Mutating a minibinder against cytidine deaminase

The target was cytidine deaminase from Bacteroidota: MQWNIPISKHLQHGELNLEDKALVDRAIADLPNAYAPYSNFRVSAAIRLDNGSILSGCNQENSSFPVGICAERVVLSAVHASHPGARVLSMAIVCNDGKEGPHEPTAPCGMCRQALSDQVSRQSTGMRLILSTINGPTWVLDEATDLLPFRFDFQQ

The starting minibinder, and first baseline, was: SERRRRYLRYQIEAGLDHYASMGFHSREDLRERLKQYFHKMVEDHPQYTLEDVDEIVEEVLDEYFQ

Modelled complex:
Amino acid sequence: MQWNIPISKHLQHGELNLEDKALVDRAIADLPNAYAPYSNFRVSAAIRLDNGSILSGCNQENSSFPVGICAERVVLSAVHASHPGARVLSMAIVCNDGKEGPHEPTAPCGMCRQALSDQVSRQSTGMRLILSTINGPTWVLDEATDLLPFRFDFQQ
Amino acid sequence: SERRRRYLRYQIEAGLDHYASMGFHSREDLRERLKQYFHKMVEDHPQYTLEDVDEIVEEVLDEYFQ
């Protein structure tokens, strides 16, 4: 049996609807706030809540690798503290490793996939996931939990 | 010491799980990501050496790709 994840692929940010583009633009704008002294792999996550608010968070590396916190978990923790009970309708994630050349979206790590799944369960409604880049290429999933059961492969 | 090496291995294993789950598939991609992170980390951690990092990275990659 074959499992297909519905993914919309876009070449440029201008192809995105206005709400998705606004989240991607916010995530890109906040990328410099990432703390990635060890990997130079900066990640920014921006979310839209059901009350219209937009929040963002960036990864925080630590010299002890397991203490580090991914951008997704940073922003989800902030939601639970500052907007208790709010539902996260969509999340945009942008990564930049500082290297030149073509950029392609990167999937959340396994821990962040689990955190997204838990958030969807707690709020009893789906979450749109927008995996984007600093220069245009973007993959959109209508449901973030589609990533949990297996690895996301952009070149299938 | 053996304790320090064991904790360094634990950290490198966590890094491997992290990068592999993000879609870095090849042994060479995983090695590059792991070495970049841990070579930089040990610059300020004299209890570890670059040789320790490189040895453990190859050990965990050997096990992962078995």
């Amino acid at each position: 049996m074959q499992w297909n994840i519905p993914i919309s692929k876009h070449l440029q940010h201008g192809e995105l609807n206005l709400e998705d583009k606004a989240l991607v633009d916010r995530a890109i704008a906040d990328l410099p706030n990432a703390y990635a002294p060890y990997s130079n792999f900066r990640v920014s996550a921006a979310i839209r809540l059901d009350n219209g608010s937009i929040l963002s968070g960036c990864n925080q590396e630590n010299s002890s690798f397991p203490v580090g916190i991914c951008a997704e978990r940073v922003v989800l923790s902030a939601v639970h503290a500052s907007h208790p009970g709010a539902r996260v309708l969509s999340m945009a994630i942008v990564c930049n490793d500082g290297k030149e050349g073509p950029h392609e979206p990167t999937a959340p790590c396994g821990m962040c996939r689990q955190a997204l799944s838990d958030q969807v369960s707690r709020q009893s409604t789906g979450m749109r996931l927008i995996l984007s880049t600093i220069n245009g290429p973007t993959w959109v999933l209508d449901e973030a939990t589609d990533l949990l059961p297996f690895r996301f492969d952009f070149q299938q | 010491s053996e304790r320090r090496r064991r904790y360094l291995r634990y950290q490198i294993e966590a890094g491997l799980d992290h990068y592999a789950s993000m879609g870095f598939h090849s042994r060479e991609d995983l090695r590059e990501r792991l070495k970049q992170y841990f070579h930089k980390m040990v610059e300020d951690h004299p209890q570890y050496t670059l040789e320790d990092v490189d040895e453990i990275v190859e050990e965990v990659l050997d096990e992962y790709f078995q």

All structures and binding effects here were computed rather than measured, and experiments might show otherwise.

The first mutant, Met22 to Ser with Arg33 to Tyr, gave predicted affinity level with the baseline and was not kept. Ser22 still touched target Cys109 but not Phe41, and Tyr33 gave up the arginine's packing on Phe41 and salt bridge to target Asp97. Binder Ala14 gained contact with target Pro66, but the contacts did not clearly explain the tie.

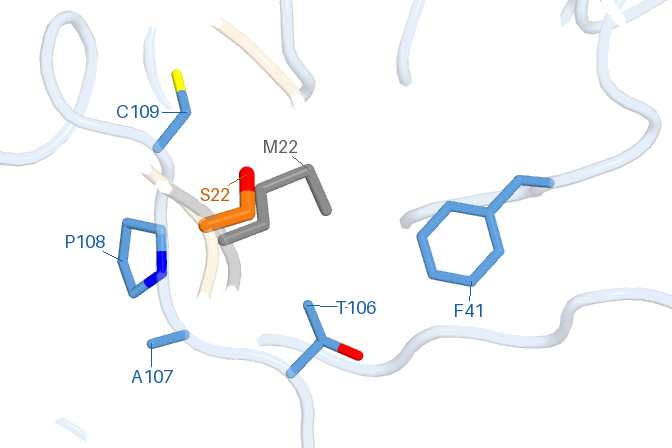
Met22 to Ser near target Phe41 and Cys109, with the old side chain gray, the new one orange and target residues blue. Throughout, dashed lines are the polar contacts of just the one model drawn; the text follows the consensus of the predictions, so the two can differ.

According to the model, Tyr37 to Arg with Met41 to Ile likely diminished binding. Arg37 kept the tyrosine's packing partners and traded a hydrogen bond to the backbone of target Asn62 for a salt bridge to target Glu61. Ile41 packed on target Tyr38 and Ser63, as methionine had. The new charge pair was not enough, and the baseline stayed.

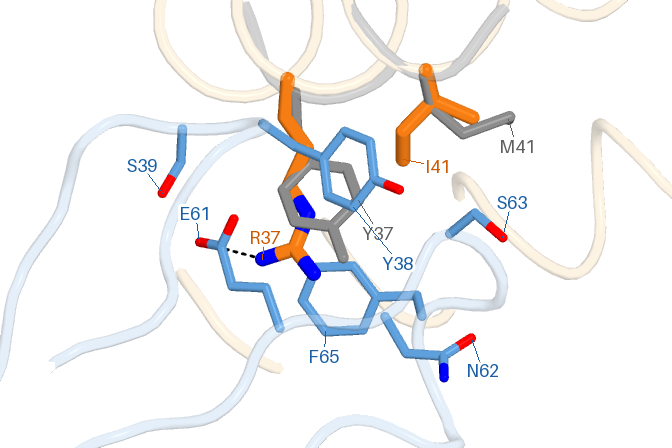
Tyr37 to Arg and Met41 to Ile near target Tyr38, Glu61, Ser63 and Phe65.

Introducing Ala20 to Tyr and Gly23 to Trp left predicted affinity about unchanged. Tyr20 made no lasting contact, while Trp23 reached from the loop to target Thr106, Ala107, Leu131, Trp139 and Leu147. Covering this largely hydrophobic patch brought no evident benefit, and neither mutation was retained.

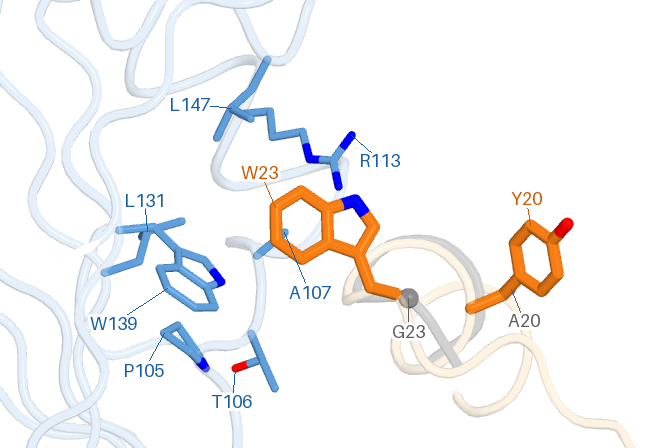
Gly23 to Trp and Ala20 to Tyr near target Thr106, Leu131, Trp139 and Leu147.

The mutant with Phe24 to Met and Tyr37 to His was predicted to perform worse than the baseline. Met24 lost the packing on target Phe41. His37 still lay against target Tyr38, Ser39 and Phe65 but no longer reached Glu61 or Asn62. Either loss could have been responsible.

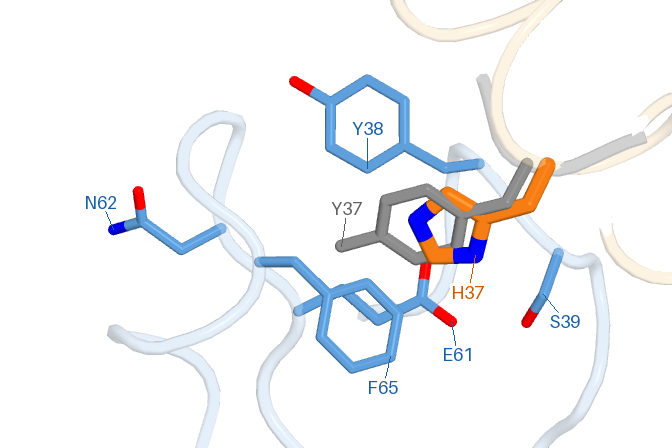
Tyr37 to His near target Tyr38, Glu61, Asn62 and Phe65.

After Tyr37 to Phe alone, predicted binding improved, and this became the baseline. The ring, on the second helix, still packed on target Tyr38, Ser39, Glu61 and Phe65 without the hydrogen bond to Asn62, and binder Tyr19 gained contact with target Phe65. The hydroxyl may have cost more to bury than its bond repaid.

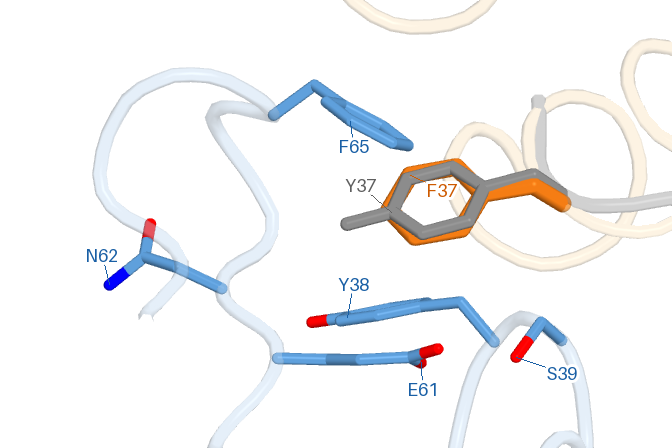
Tyr37 to Phe near target Tyr38, Glu61, Asn62 and Phe65.

For Gln36 to Thr with Phe37 to Ser, computed affinity fell far below the baseline. The model could not place this binder reliably, so no new contacts could be read. Losing the ring was a plausible cause, although the glutamine that bonded to the backbone of target Ser39 was also gone.

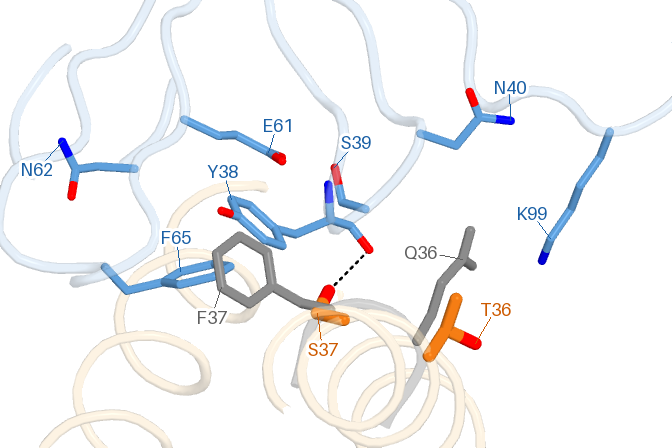
Phe37 to Ser and Gln36 to Thr near target Tyr38, Ser39 and Phe65.

The single mutation Gln11 to Arg gave a large predicted loss of affinity. On the first helix, Gln11 had packed on target Ser64 and Pro66 and hydrogen bonded to the backbone of Phe65. Arginine touched only Ser64, and binder Tyr7 lost its bond to that serine. The shorter, neutral amide apparently fitted this loop much better.

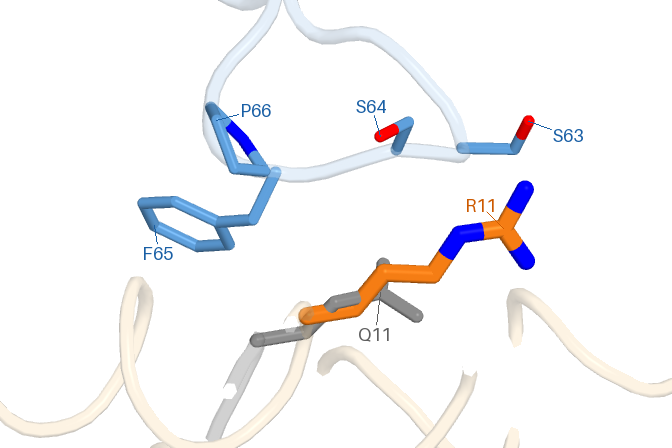
Gln11 to Arg near target Ser64, Phe65 and Pro66.

The model suggested that Ser21 to Ile with Arg33 to Ile greatly weakened binding. Ile21 kept the main-chain bond to target Arg113 but, lacking a hydroxyl, could not bond to the backbone of target Gly110. Ile33 only grazed target Ser39, losing Phe41 and Asp97. Since the tyrosine mutant had tolerated those last losses, suspicion leaned toward position 21.

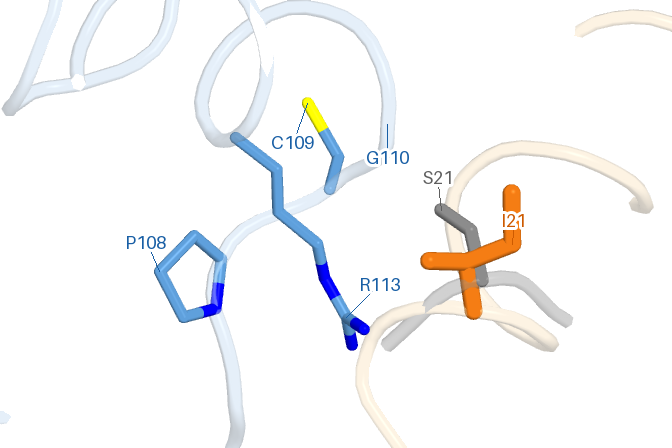
Ser21 to Ile near target Cys109, Gly110 and Arg113.

Introducing Ala14 to Ile and Glu32 to Leu made little difference to predicted affinity, so the baseline stood. Ile14 extended the alanine's packing on target Pro66 to Phe65, while Leu32 gave up the salt bridge to target Lys99. The two effects may have cancelled, or both may have been small.

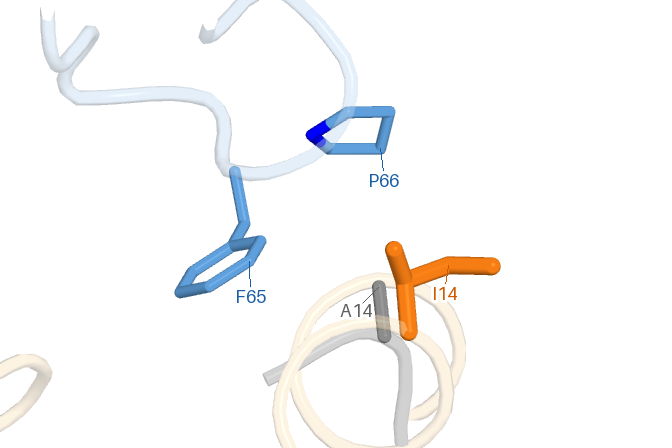
Ala14 to Ile near target Phe65 and Pro66.

With Phe37 to Trp and His45 to Asn, the binder was predicted to do worse than the baseline. Trp37 found no new partners, and binder Tyr19 and Gln36 lost their packing on target Phe65 and Ser39, respectively, perhaps displaced by the larger ring. Asn45 also failed to keep the histidine's hydrogen bond to target Ser63.

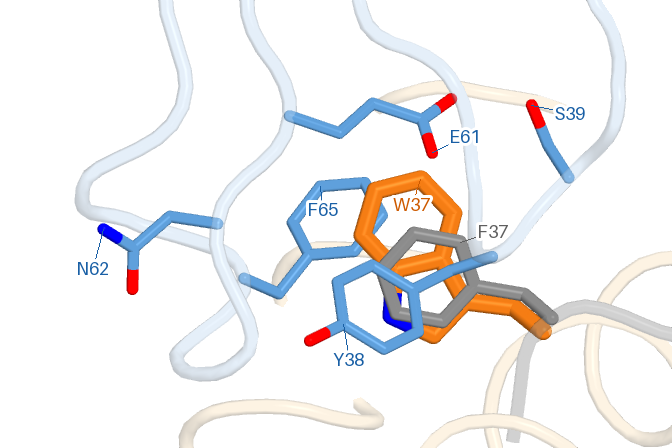
Phe37 to Trp near target Tyr38, Ser39, Glu61 and Phe65.

After Ala14 to Arg with Glu32 to Asp, modelled binding was reduced. Arg14 packed on target Phe65 and Pro66, but binder Gln11 came off Pro66, and the shorter Asp32 missed target Lys99. The isoleucine and leucine mutant had lost that salt bridge without declining, which hinted that charge at position 14 was the problem.

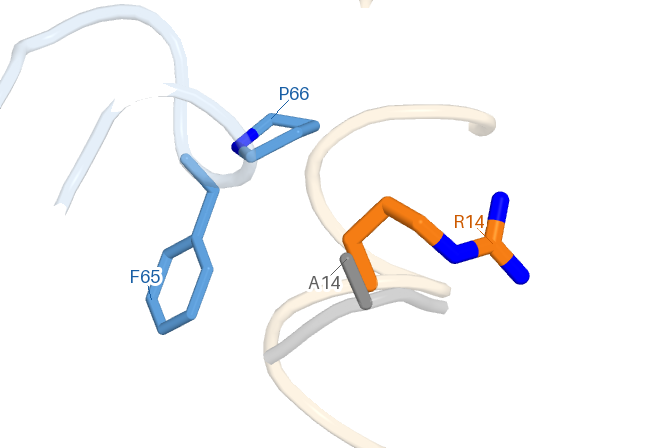
Ala14 to Arg near target Phe65 and Pro66.

For Phe37 to His with His45 to Ser, the prediction was a steep decline from the baseline. Histidine at 37 again fell short of target Glu61, and Ser45 lost the bond to target Ser63. Binder Tyr7 and Gln11 also lost contacts with target Ser64 and Pro66, respectively, so the disturbance extended to the first helix.

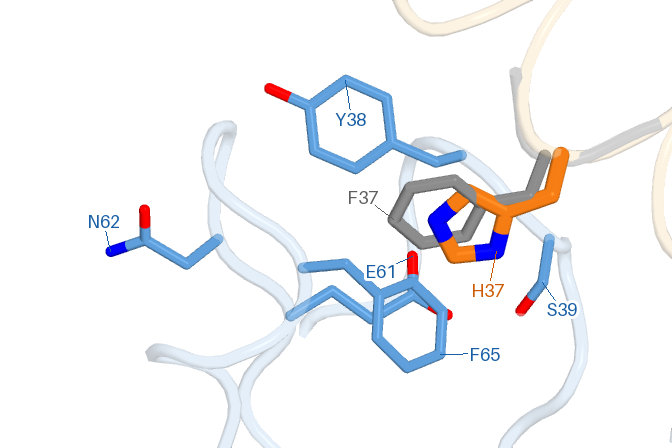
Phe37 to His near target Tyr38, Glu61 and Phe65.

The mutant combining His18 to Arg and Ser21 to Gln gave a predicted loss of affinity. Arg18 kept target Phe65 and Cys109 and added Cys70. Gln21, like isoleucine before it, lacked the bond to the backbone of target Gly110. That again pointed to a need for serine's small hydroxyl side chain, though the arginine could have contributed.

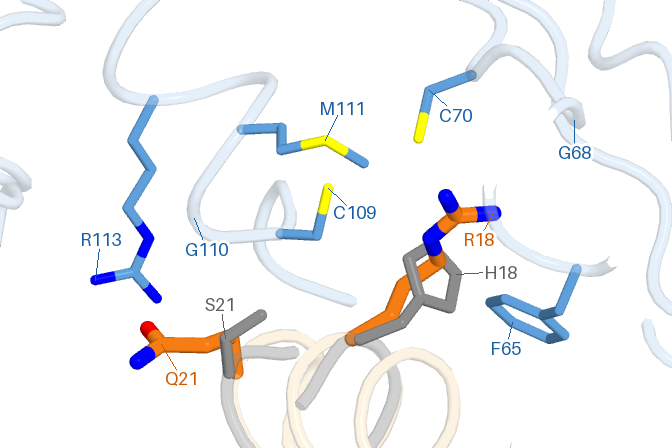
Ser21 to Gln and His18 to Arg near target Phe65, Cys70, Cys109 and Gly110.

By the model's account, Ala14 to Val with Gln36 to Ile likely enhanced binding, and both were carried forward. Val14 packed on target Phe65 as well as Pro66. Ile36 packed on target Ser39 without the glutamine's hydrogen bond, while binder Phe37 lost contact with that serine. Compact nonpolar packing may have helped, but the two contributions could not be separated.

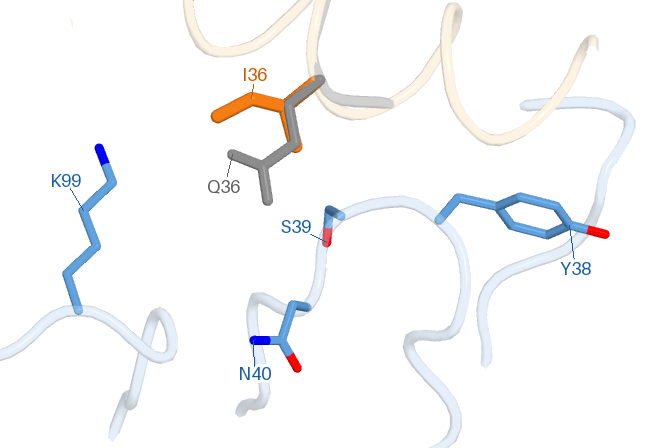
Gln36 to Ile near target Tyr38, Ser39 and Asn40.

Introducing His18 to Asn and Arg33 to Glu sharply decreased predicted affinity. Asn18 kept target Phe65 and Cys109, albeit with a smaller side chain. Glu33 lost the packing on target Phe41, as did binder Phe24. Repulsion from target Asp97, an earlier partner of Arg33, may have outweighed any relief from removing a positive charge near target Lys99.

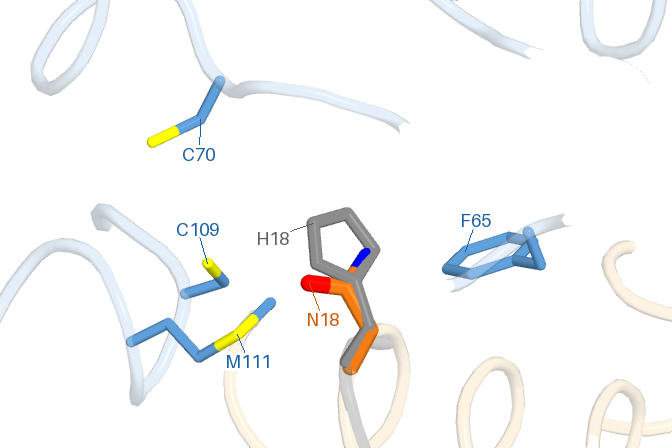
His18 to Asn near target Phe65, Cys70 and Cys109.

The Asp44 to Lys mutant was predicted to perform on par with the baseline and was not adopted. Lysine packed on target Tyr38 where aspartate had made no persistent contact, but binder Phe24 left target Phe41. Reversing this charge seemed to matter little.

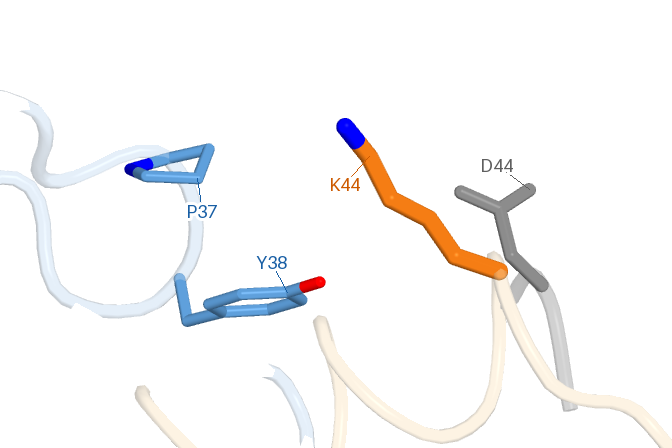
Asp44 to Lys near target Pro37 and Tyr38.

After Gly15 to Ala with Gln47 to Val, computed binding improved, and this mutant became the baseline. Ala15 packed on target Phe65, which glycine had only brushed, and alanine generally stabilizes helices. Loop position 47 stayed clear of the target, but nearby binder His45 moved its hydrogen bond from target Ser63 to Tyr38 and packed on that ring. Either mutation could have helped.

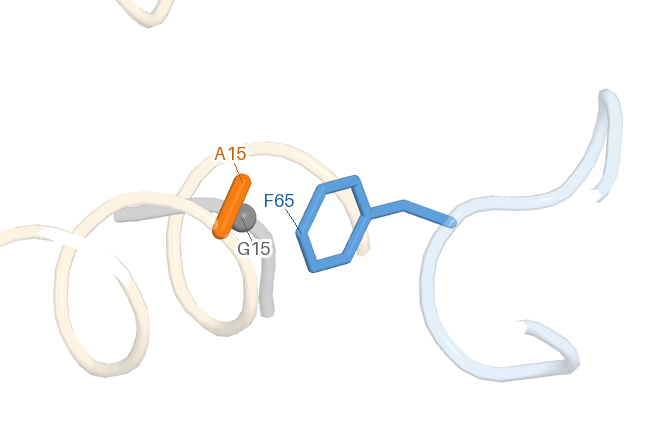
Gly15 to Ala near target Phe65.

For Tyr19 to Glu with Arg33 to Glu, predicted affinity dropped far below the baseline, and no dependable bound arrangement emerged. The mutations removed side chains that had packed on target Phe65 and Phe41, respectively. Acids were probably poor partners for those rings, though neither was tried alone.

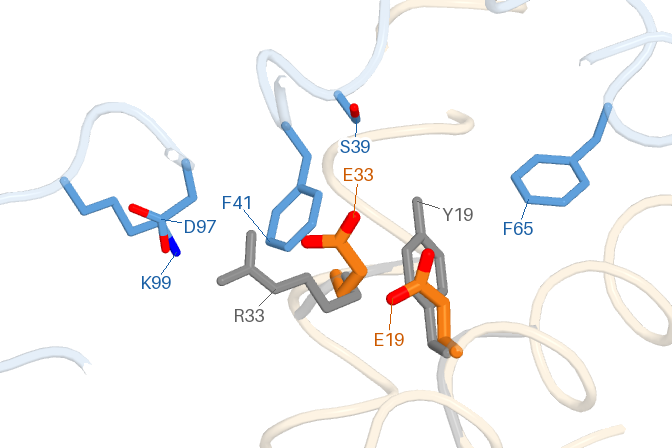
Arg33 to Glu and Tyr19 to Glu, laid onto the earlier design's pose, near target Phe41, Phe65, Asp97 and Lys99.

The best design carried Ala14 to Val, Gly15 to Ala, Gln36 to Ile, Tyr37 to Phe and Gln47 to Val. It was predicted to bind far better than the start, with a confidently modelled interface: SERRRRYLRYQIEVALDHYASMGFHSREDLRERLKIFFHKMVEDHPVYTLEDVDEIVEEVLDEYFQ

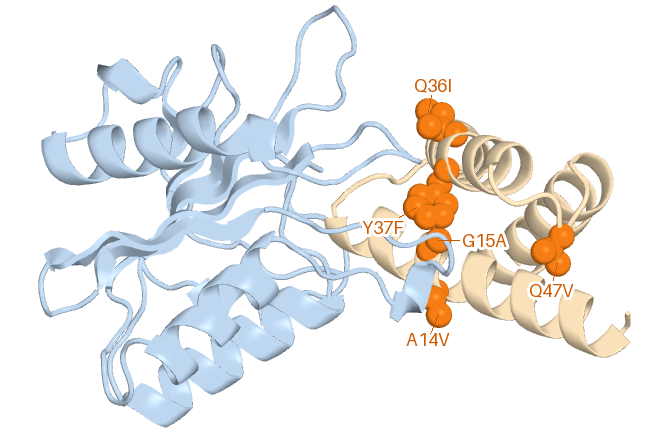
The final complex, with the target pale blue, the binder pale orange and side chains that differ from the start as orange spheres.

The predictions favored surrounding target Phe65 with small nonpolar side chains at binder positions 14 and 15 and rings at 18, 19, 37 and 38. Phenylalanine did best at 37, where it also met target Tyr38 and Glu61. Isoleucine at 36, against target Ser39, accompanied a gain. The polar anchors appeared to be binder Gln11 and Ser21, bonded to the backbone of target Phe65 and Gly110, and perhaps His45 beside target Tyr38. Binder Met22, Phe24 and Arg33 covered target Phe41, though 22 and 33 tolerated some change.

The predictions disfavored arginine at 11 and, less certainly because the mutations came in pairs, arginine at 14, bulk at 21, acids at 19 or 33, and polar or oversized side chains at 37. Extra contacts at 23 or 44 brought no predicted gain.